Side-chain swaps in a nanobody against a Flammeovirga lipoyl domain protein

The target is a lipoyl domain-containing protein from Flammeovirga, and the sequence used here may be just one domain of it.

Target sequence: MIGKLLKSIFGTGDDTKIEERPKRTNYHRNEPPSTIIMPRISDDITSCKIVEWKIKVGDKIDVGSIVAEVDTNKATFEIESYEFGTVLHITNKKEIDIDEMMCIIGNPDDDISPLLND

The binder is a 124-residue nanobody, numbered sequentially along its chain rather than by an antibody scheme.

Starting nanobody: QVQLQESGGGLVQAGGSLRLSCAASGRTFRIAAMGWFRQAPGKEREFVAAVRWSGGSTYYADSVKGRFTISRDNAKNTVFLQMNSLKPEDTAVYYCAGANVISSLRSQDIYLYWGKGTQVTVSS

Folding the sequences together gives this model.
């Protein structure tokens, strides 16, 4: 279901617009590690359940890579990364509040301890 | 925390062209997609076009495909709608919208941020 919907969304009604850029070859960041947070979707949604993580710790990802499929009482949708780099941590929570950390992206040697203090 | 401001609307004769702009300000780095919707008097708001922020994929309603082009300028956090070959049925208030998630970009329900709209009037 969601997979066919995602292909329709990305392909539009005009499948000739599918992106063909080569994958990133250098995932080294010149910035500190960053979090991907559960985004605000609408005013009445306060949390989302993880249906499926699309990443694992150690993965190299780019801006626009799908991080997770999530569900609300209204719909399912996919969360994109707004960072490139290496996945350093993924929360073990099954339901994540809006604005809570989902995962941490950085360089393999980064210290992420400050980002894990709740 | 994101504000959207449309510009470029106005009155134009059928067959003419207009270019709408939508400037985004605030915490724009989390926007996954931006789009244009329109609403004629007494009608429901309907999808016009959308662009995915990453990769630039574009999506169009069938009624505007081939006539309208959506584009973006990442450096200025601005999205544009080039409207060519305008018809009287294109008359509407045009709204810019922004979403933080990817799902059906044609559905207004995923768009969290909305501009106040700009009037486009196409005369015969």
């Amino acid at each position: 279901m969601i997979g066919k919907l995602l292909k329709s969304i990305f392909g539009t009604g005009d499948d000739t617009k599918i992106e063909e850029r080569p994958k990133r070859t250098n995932y080294h960041r010149n910035e500190p590690p960053s979090t991907i947070i559960m985004p605000r979707i609408s005013d009445d949604i306060t949390s989302c359940k993880i249906v499926e993580w699309k990443i694992k710790v150690g993965d190299k990802i780019d801006v626009g890579s799908i991080v997770a499929e999530v569900d609300t009482n209204k719909a399912t949708f996919e969360i994109e990364s707004y960072e490139f780099g290496t996945v350093l941590h993924i929360t073990n929570k099954k339901e994540i509040d809006i604005d809570e950390m989902m995962c941490i992206i950085g360089n393999p040697d980064d210290d992420i301890s400050p980002l894990l203090n709740d | 925390q994101v504000q959207l401001q449309e510009s470029g609307g106005g009155l134009v004769q059928a067959g003419g062209s207009l270019r709408l702009s939508c400037a985004a300000s605030g915490r724009t780095f989390r926007i996954a997609a931006m789009g244009w919707f329109r609403q004629a008097p007494g009608k429901e708001r309907e999808f016009v076009a959308a662009v995915r922020w990453s990769g630039g994929s574009t999506y169009y309603a069938d009624s505007v495909k081939g006539r309208f082009t959506i584009s973006r300028d990442n450096a200025k956090n601005t999205v544009f709608l080039q409207m060519n070959s305008l018809k009287p049925e294109d008359t509407a208030v045009y709204y810019c919208a922004g979403a933080n998630v990817i799902s059906s970009l044609r559905s207004q329900d995923i768009y969290l941020y909305w501009g106040k709209g700009t009037q486009v009037t196409v005369s015969s």

The site spans a target strand from Thr76 to Glu80 and the loops nearby. Initially the nanobody's CDR1 loop rests on Ile37 and Tyr82, CDR2 reaches Val63, Gly64 and Glu80, and CDR3 covers the strand and the loop from Pro39 to Ser42.

All structures and binding effects here are computed, not measured. Each step alters the working design, meaning the best so far, and is compared with it.

Step 1. Threonine 58 to isoleucine, serine 103 to methionine and leucine 105 to tryptophan together leave predicted affinity about the same. In CDR2, Ile58 gains a backbone hydrogen bond with the target's Lys17. In CDR3, Met103 still lies against target Phe77 but loses serine's bond to the Thr76 backbone, while position 105 remains without a stable partner. Gains and losses may cancel, and none of the swaps is kept.

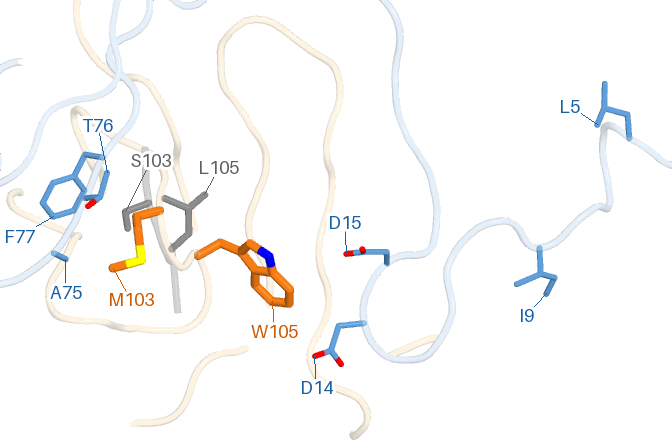
Serine 103 to methionine and leucine 105 to tryptophan near target Ala75, Thr76 and Phe77, with old side chains gray, new ones orange and target residues blue. Each close-up shows one of several predicted models, with close polar atoms joined by dashes; the text counts only contacts that most of the models share.

Step 2. Leucine 105 to tryptophan alone is also expected to make little difference. Neither side chain settles against the target, so the larger ring apparently has nothing to grip. The nanobody shifts, and its Leu112 leaves target Ile41 and Ser42. Leucine stays.

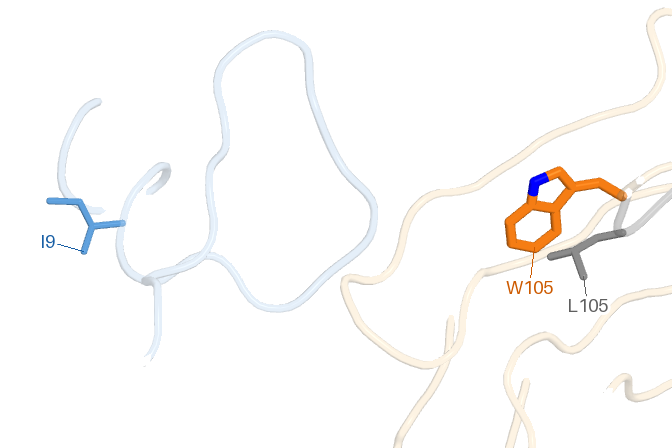
Leucine 105 to tryptophan, shown with target Ile9.

Step 3. Swapping arginine 52 to serine in CDR2 is expected to reduce affinity. Arginine lies against the target's Phe10, hydrogen-bonds to the Gly64 backbone and forms a salt bridge with Glu80. Serine, short and uncharged, probably cannot replace these links, though the variant has no reliable binding orientation to inspect. Arginine is retained.

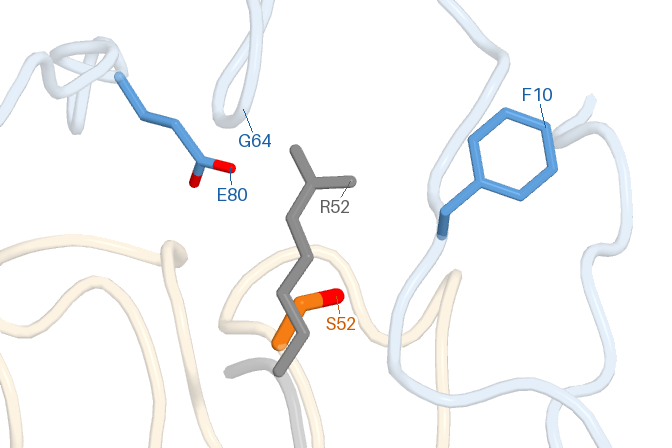
Arginine 52 to serine, with target Phe10, Gly64 and Glu80.

Step 4. Glycine 55 to threonine, also in CDR2, is expected to enhance affinity. Glycine grazes target Glu19 and Arg21, and threonine only Arg21, so direct contact explains little. The nanobody shifts, however, and its Ser54 trades a hydrogen bond to the target's Val63 backbone for one to Glu80. Replacing flexible glycine may steady the loop in this arrangement. Thr55 joins the working design.

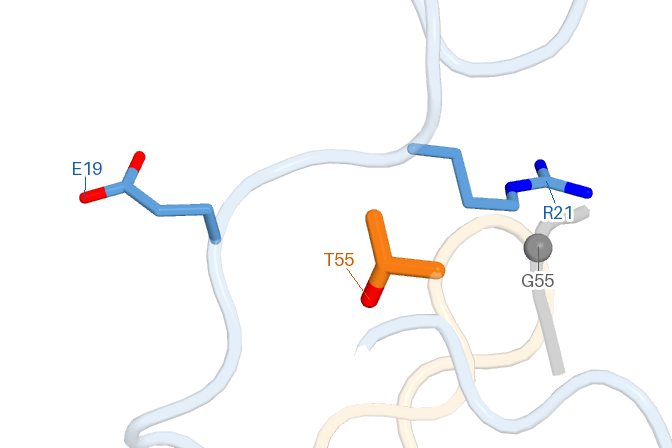
Glycine 55 to threonine beside target Glu19 and Arg21.

Step 5. With threonine 58 to serine, no appreciable change in affinity is expected. As the nanobody moves, faint contact with target Gly13 and Asp15 gives way to equally faint contact with Lys17. Threonine's methyl group seems to contribute little, and the swap is set aside.

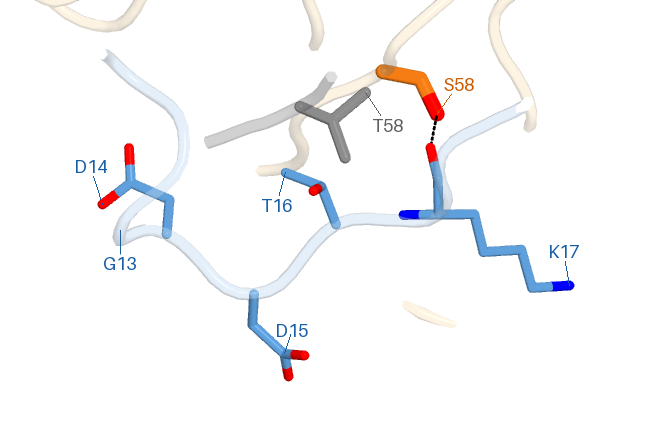
Threonine 58 to serine alongside target Gly13 to Lys17.

Step 6. Alanine 32 to asparagine in CDR1 is expected to reduce affinity sharply. Alanine only brushes the target's Glu80, yet with asparagine the nanobody cannot be placed with confidence. A residue that makes little contact may still matter because it is small. Alanine stays.

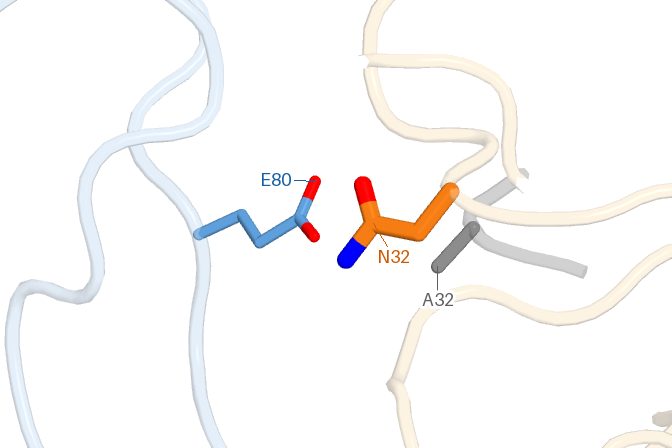
Alanine 32 to asparagine next to target Glu80.

Step 7. Combining phenylalanine 29 to threonine, asparagine 100 to aspartate and leucine 112 to isoleucine brings a large expected drop in affinity. In CDR1, Phe29 normally lies against target Tyr82. In CDR3, Asn100 touches target Pro39 and bonds to the Arg40 backbone, and Leu112 covers Arg40 to Ser42. No dependable complex emerges, and the loss cannot be assigned to any one swap. All are discarded.

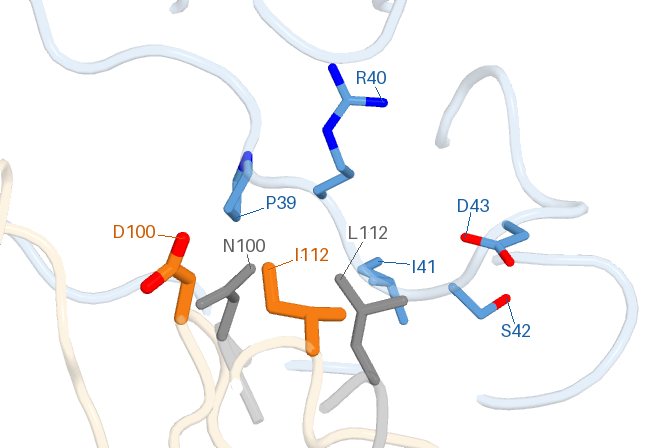
Leucine 112 to isoleucine and asparagine 100 to aspartate, with target Pro39 to Asp43.

Step 8. Serine 57 to glutamine is expected to leave affinity much as it is. At this CDR2 position, serine skims target Asp15 and glutamine skims Lys17. The longer side chain finds no firm partner and is not adopted.

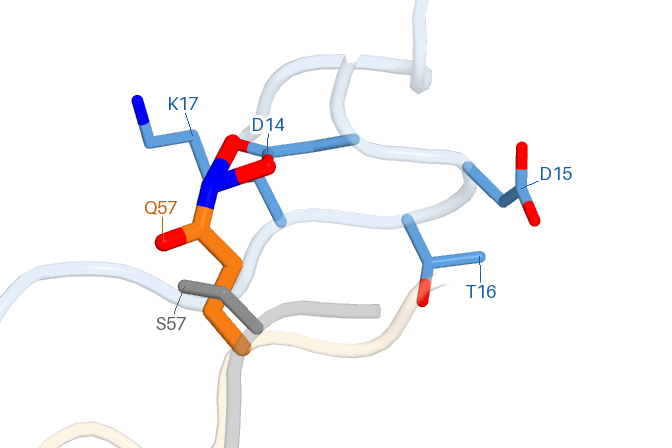
Serine 57 to glutamine near target Asp14 to Lys17.

Step 9. For tyrosine 59 to arginine in CDR2, expected affinity again holds level. Tyrosine has no lasting contact, whereas arginine lies against target Asp14 and bonds to its backbone. The nanobody shifts, and its Tyr60 also bonds to Asp14. Fixing a flexible loop in place carries a cost, which may offset these gains. Tyrosine remains.

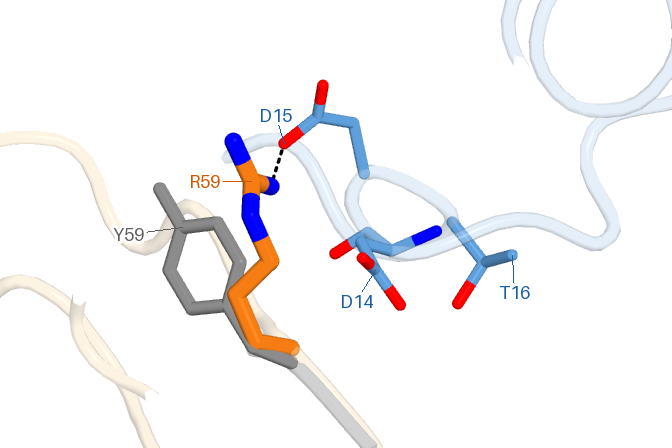
Tyrosine 59 to arginine, with target Asp14, Asp15 and Thr16.

Step 10. A steep reduction in affinity is expected from alanine 32 to leucine. In place of alanine's light touch on target Glu80, there is again no trustworthy binding orientation. Polar asparagine and hydrophobic leucine fare alike, which suggests that size is the problem. Alanine is kept.

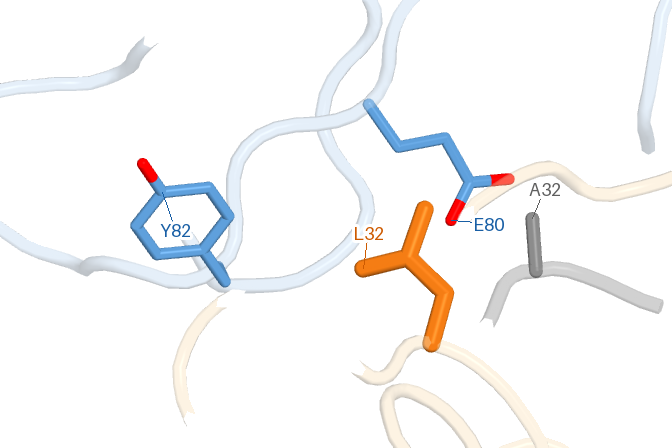
Alanine 32 to leucine near target Glu80 and Tyr82.

Step 11. Isoleucine 110 to valine in CDR3 is expected to reduce affinity. Both side chains rest on target Phe77, but the backbone hydrogen bond between the nanobody's Ile102 and target Glu78 disappears. The cost may therefore lie in how the loop sits. The swap is dropped.

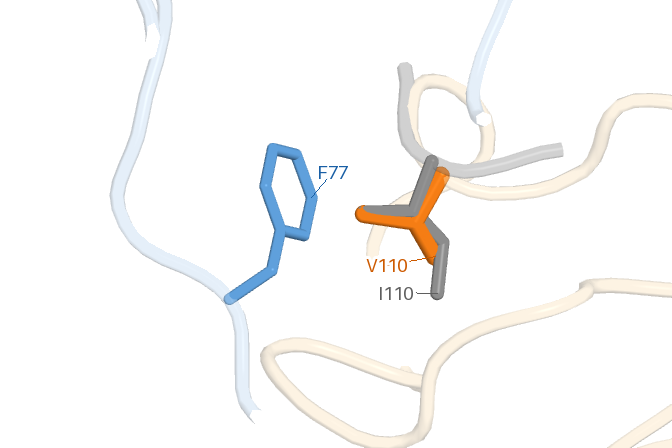
Isoleucine 110 to valine, with target Phe77.

Step 12. Isoleucine 110 to threonine is expected to be roughly neutral. The nanobody shifts, and threonine loses steady contact with target Phe77. Since valine keeps that contact and fares worse, packing on Phe77 does not explain this pair of results. Isoleucine stays.

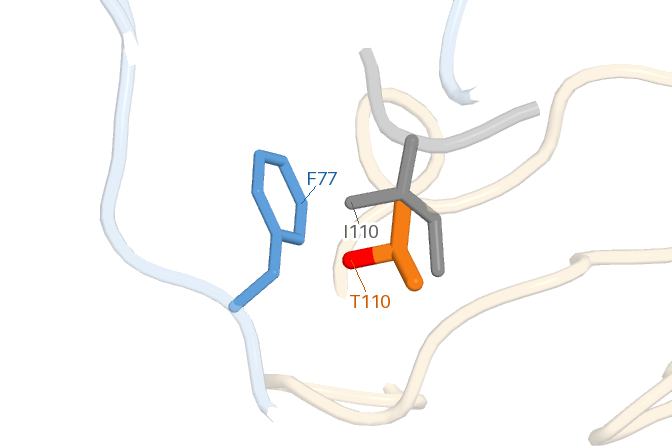
Isoleucine 110 to threonine, with target Phe77.

Step 13. Together, serine 57 to glutamate, threonine 58 to serine and asparagine 100 to glutamate are expected to enhance affinity. Glu57 grazes target Lys17 and Ile18, and Ser58 grazes Asp15 and Thr16. Glu100 keeps the bond to the target's Arg40 backbone and now lies against Arg40 instead of Pro39.

The nanobody also shifts. Its Arg30 leaves target Ile37 and Tyr82 and approaches the like-charged Arg40, while its Ile102 loses the backbone bond to target Glu78. The glutamates may suit the nearby positive charges, but no single swap can be credited. All three are carried forward.

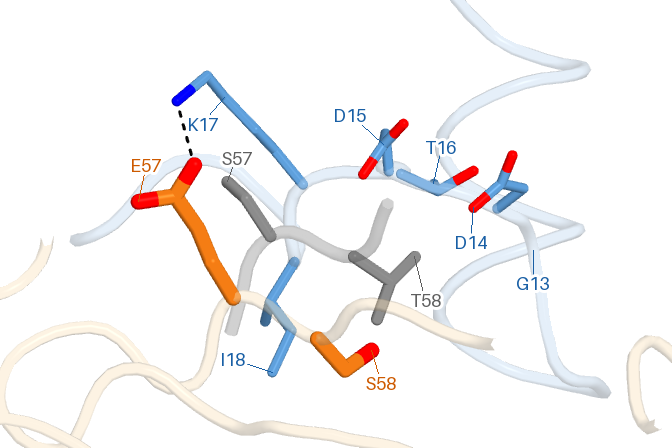
Threonine 58 to serine and serine 57 to glutamate beside target Gly13 to Ile18.

Step 14. Serine 104 to arginine in CDR3 is expected to enhance affinity. Serine makes no consistent contact, while arginine just reaches target Ala75, Thr76 and Phe77. With no salt bridge in evidence, length seems a likelier explanation than charge. Arg104 enters the working design.

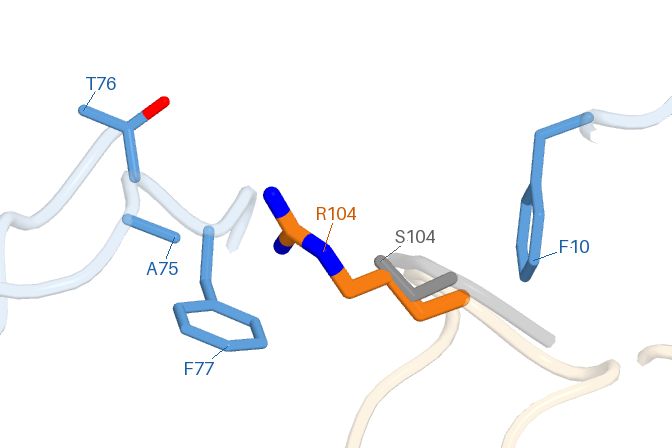
Serine 104 to arginine, with target Phe10, Ala75, Thr76 and Phe77.

Step 15. Little change in affinity is expected from serine 54 to asparagine. Both residues touch target Val63 and hydrogen-bond to Glu80. Asparagine adds packing on Glu80 and a backbone bond to Arg21, but serine apparently already does what this spot needs, and it stays.

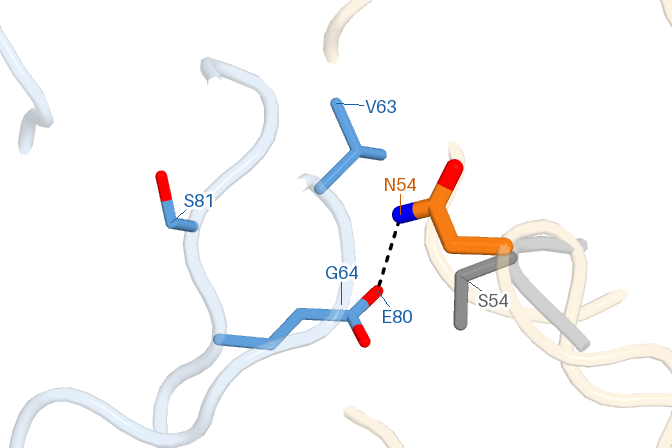
Serine 54 to asparagine among target Val63, Gly64, Glu80 and Ser81.

Step 16. Glutamate 100 to glutamine leaves expected affinity essentially unchanged. Glutamine preserves the bond to the target's Arg40 backbone but no longer packs against that residue, and the nanobody's Arg30 regains contact with target Ile37. A negative charge at 100 thus appears dispensable. The working design keeps glutamate.

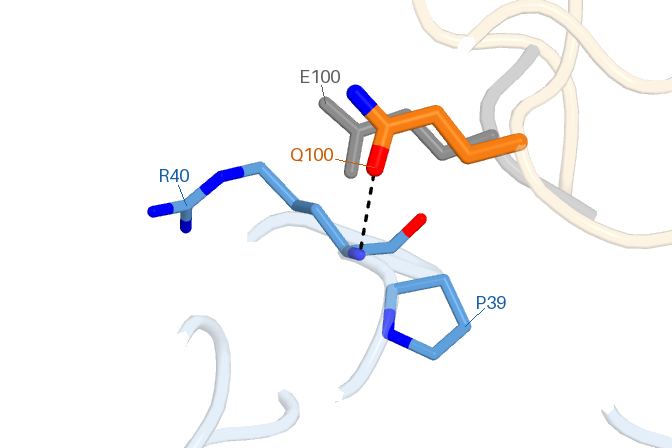
Glutamate 100 to glutamine beside target Pro39 and Arg40.

Step 17. Arginine 30 to glutamine in CDR1 is expected to reduce affinity greatly. Arginine now sits close to the target's positive Arg40 but also forms a salt bridge with Asp99. Glutamine merely brushes target Ile37 and Asp99. The salt bridge seems to be worth far more than relief from the repulsion, and arginine is retained.

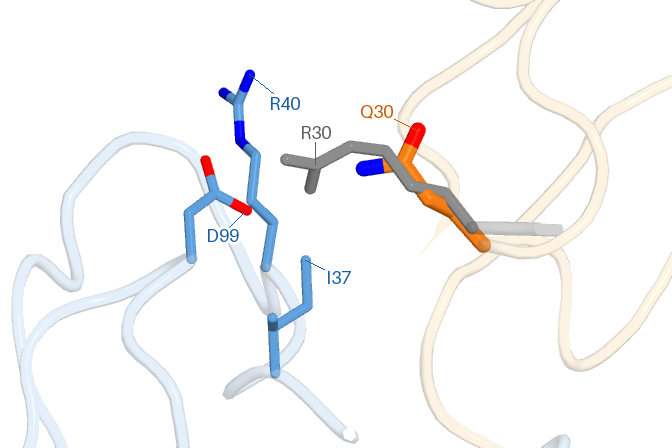
Arginine 30 to glutamine, with target Ile37, Arg40 and Asp99.

Step 18. Arginine 104 to tyrosine is expected to enhance affinity. Where arginine only skims the strand, tyrosine packs against target Ala75 and Phe77 and hydrogen-bonds to the Thr76 backbone. An aromatic ring with a hydroxyl plausibly suits this mix of nonpolar side chains and exposed backbone. The swap is kept, although the nanobody's Val101 loses contact with target Ile41.

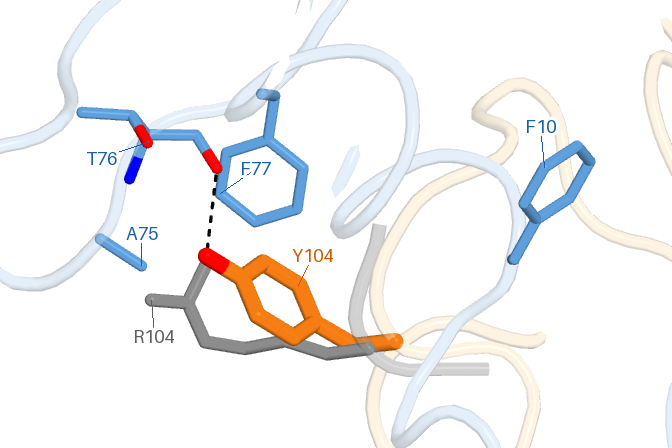
Arginine 104 to tyrosine, with target Phe10, Ala75, Thr76 and Phe77.

The best design overall carries Thr55, Glu57, Ser58, Glu100 and Tyr104. It is expected to bind far more tightly than the starting nanobody, and its interface is predicted with confidence.

Final nanobody: QVQLQESGGGLVQAGGSLRLSCAASGRTFRIAAMGWFRQAPGKEREFVAAVRWSTGESYYADSVKGRFTISRDNAKNTVFLQMNSLKPEDTAVYYCAGAEVISYLRSQDIYLYWGKGTQVTVSS

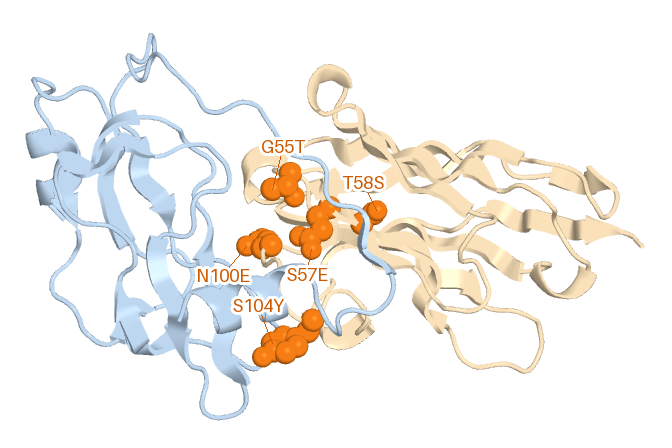
The whole final complex, with the target pale blue, the nanobody pale orange and the side chains that differ from the start as orange spheres.

Against this target, the predictions favor arginines at nanobody positions 30 and 52, paired with target Asp99 and Glu80, and a small polar residue at 54 that also bonds to Glu80. They favor threonine over glycine at 55, and tyrosine over arginine or serine at 104. Tyr104 joins the nanobody's Val101, Ser103 and Ile110 around target Phe77. At 100, glutamate and glutamine serve about equally in bonding to the target's Arg40 backbone. The nanobody's Phe29 and Leu112 pack on target Tyr82 and the Arg40 to Ser42 loop, though neither is tested alone.

The predictions disfavor giving up the arginine at 30 or 52, enlarging Ala32, placing valine at 110, and changing 29, 100 and 112 together to threonine, aspartate and isoleucine. Extra bulk at 105 and isolated swaps at 57 to 59 offer no expected gain, even where they add contacts.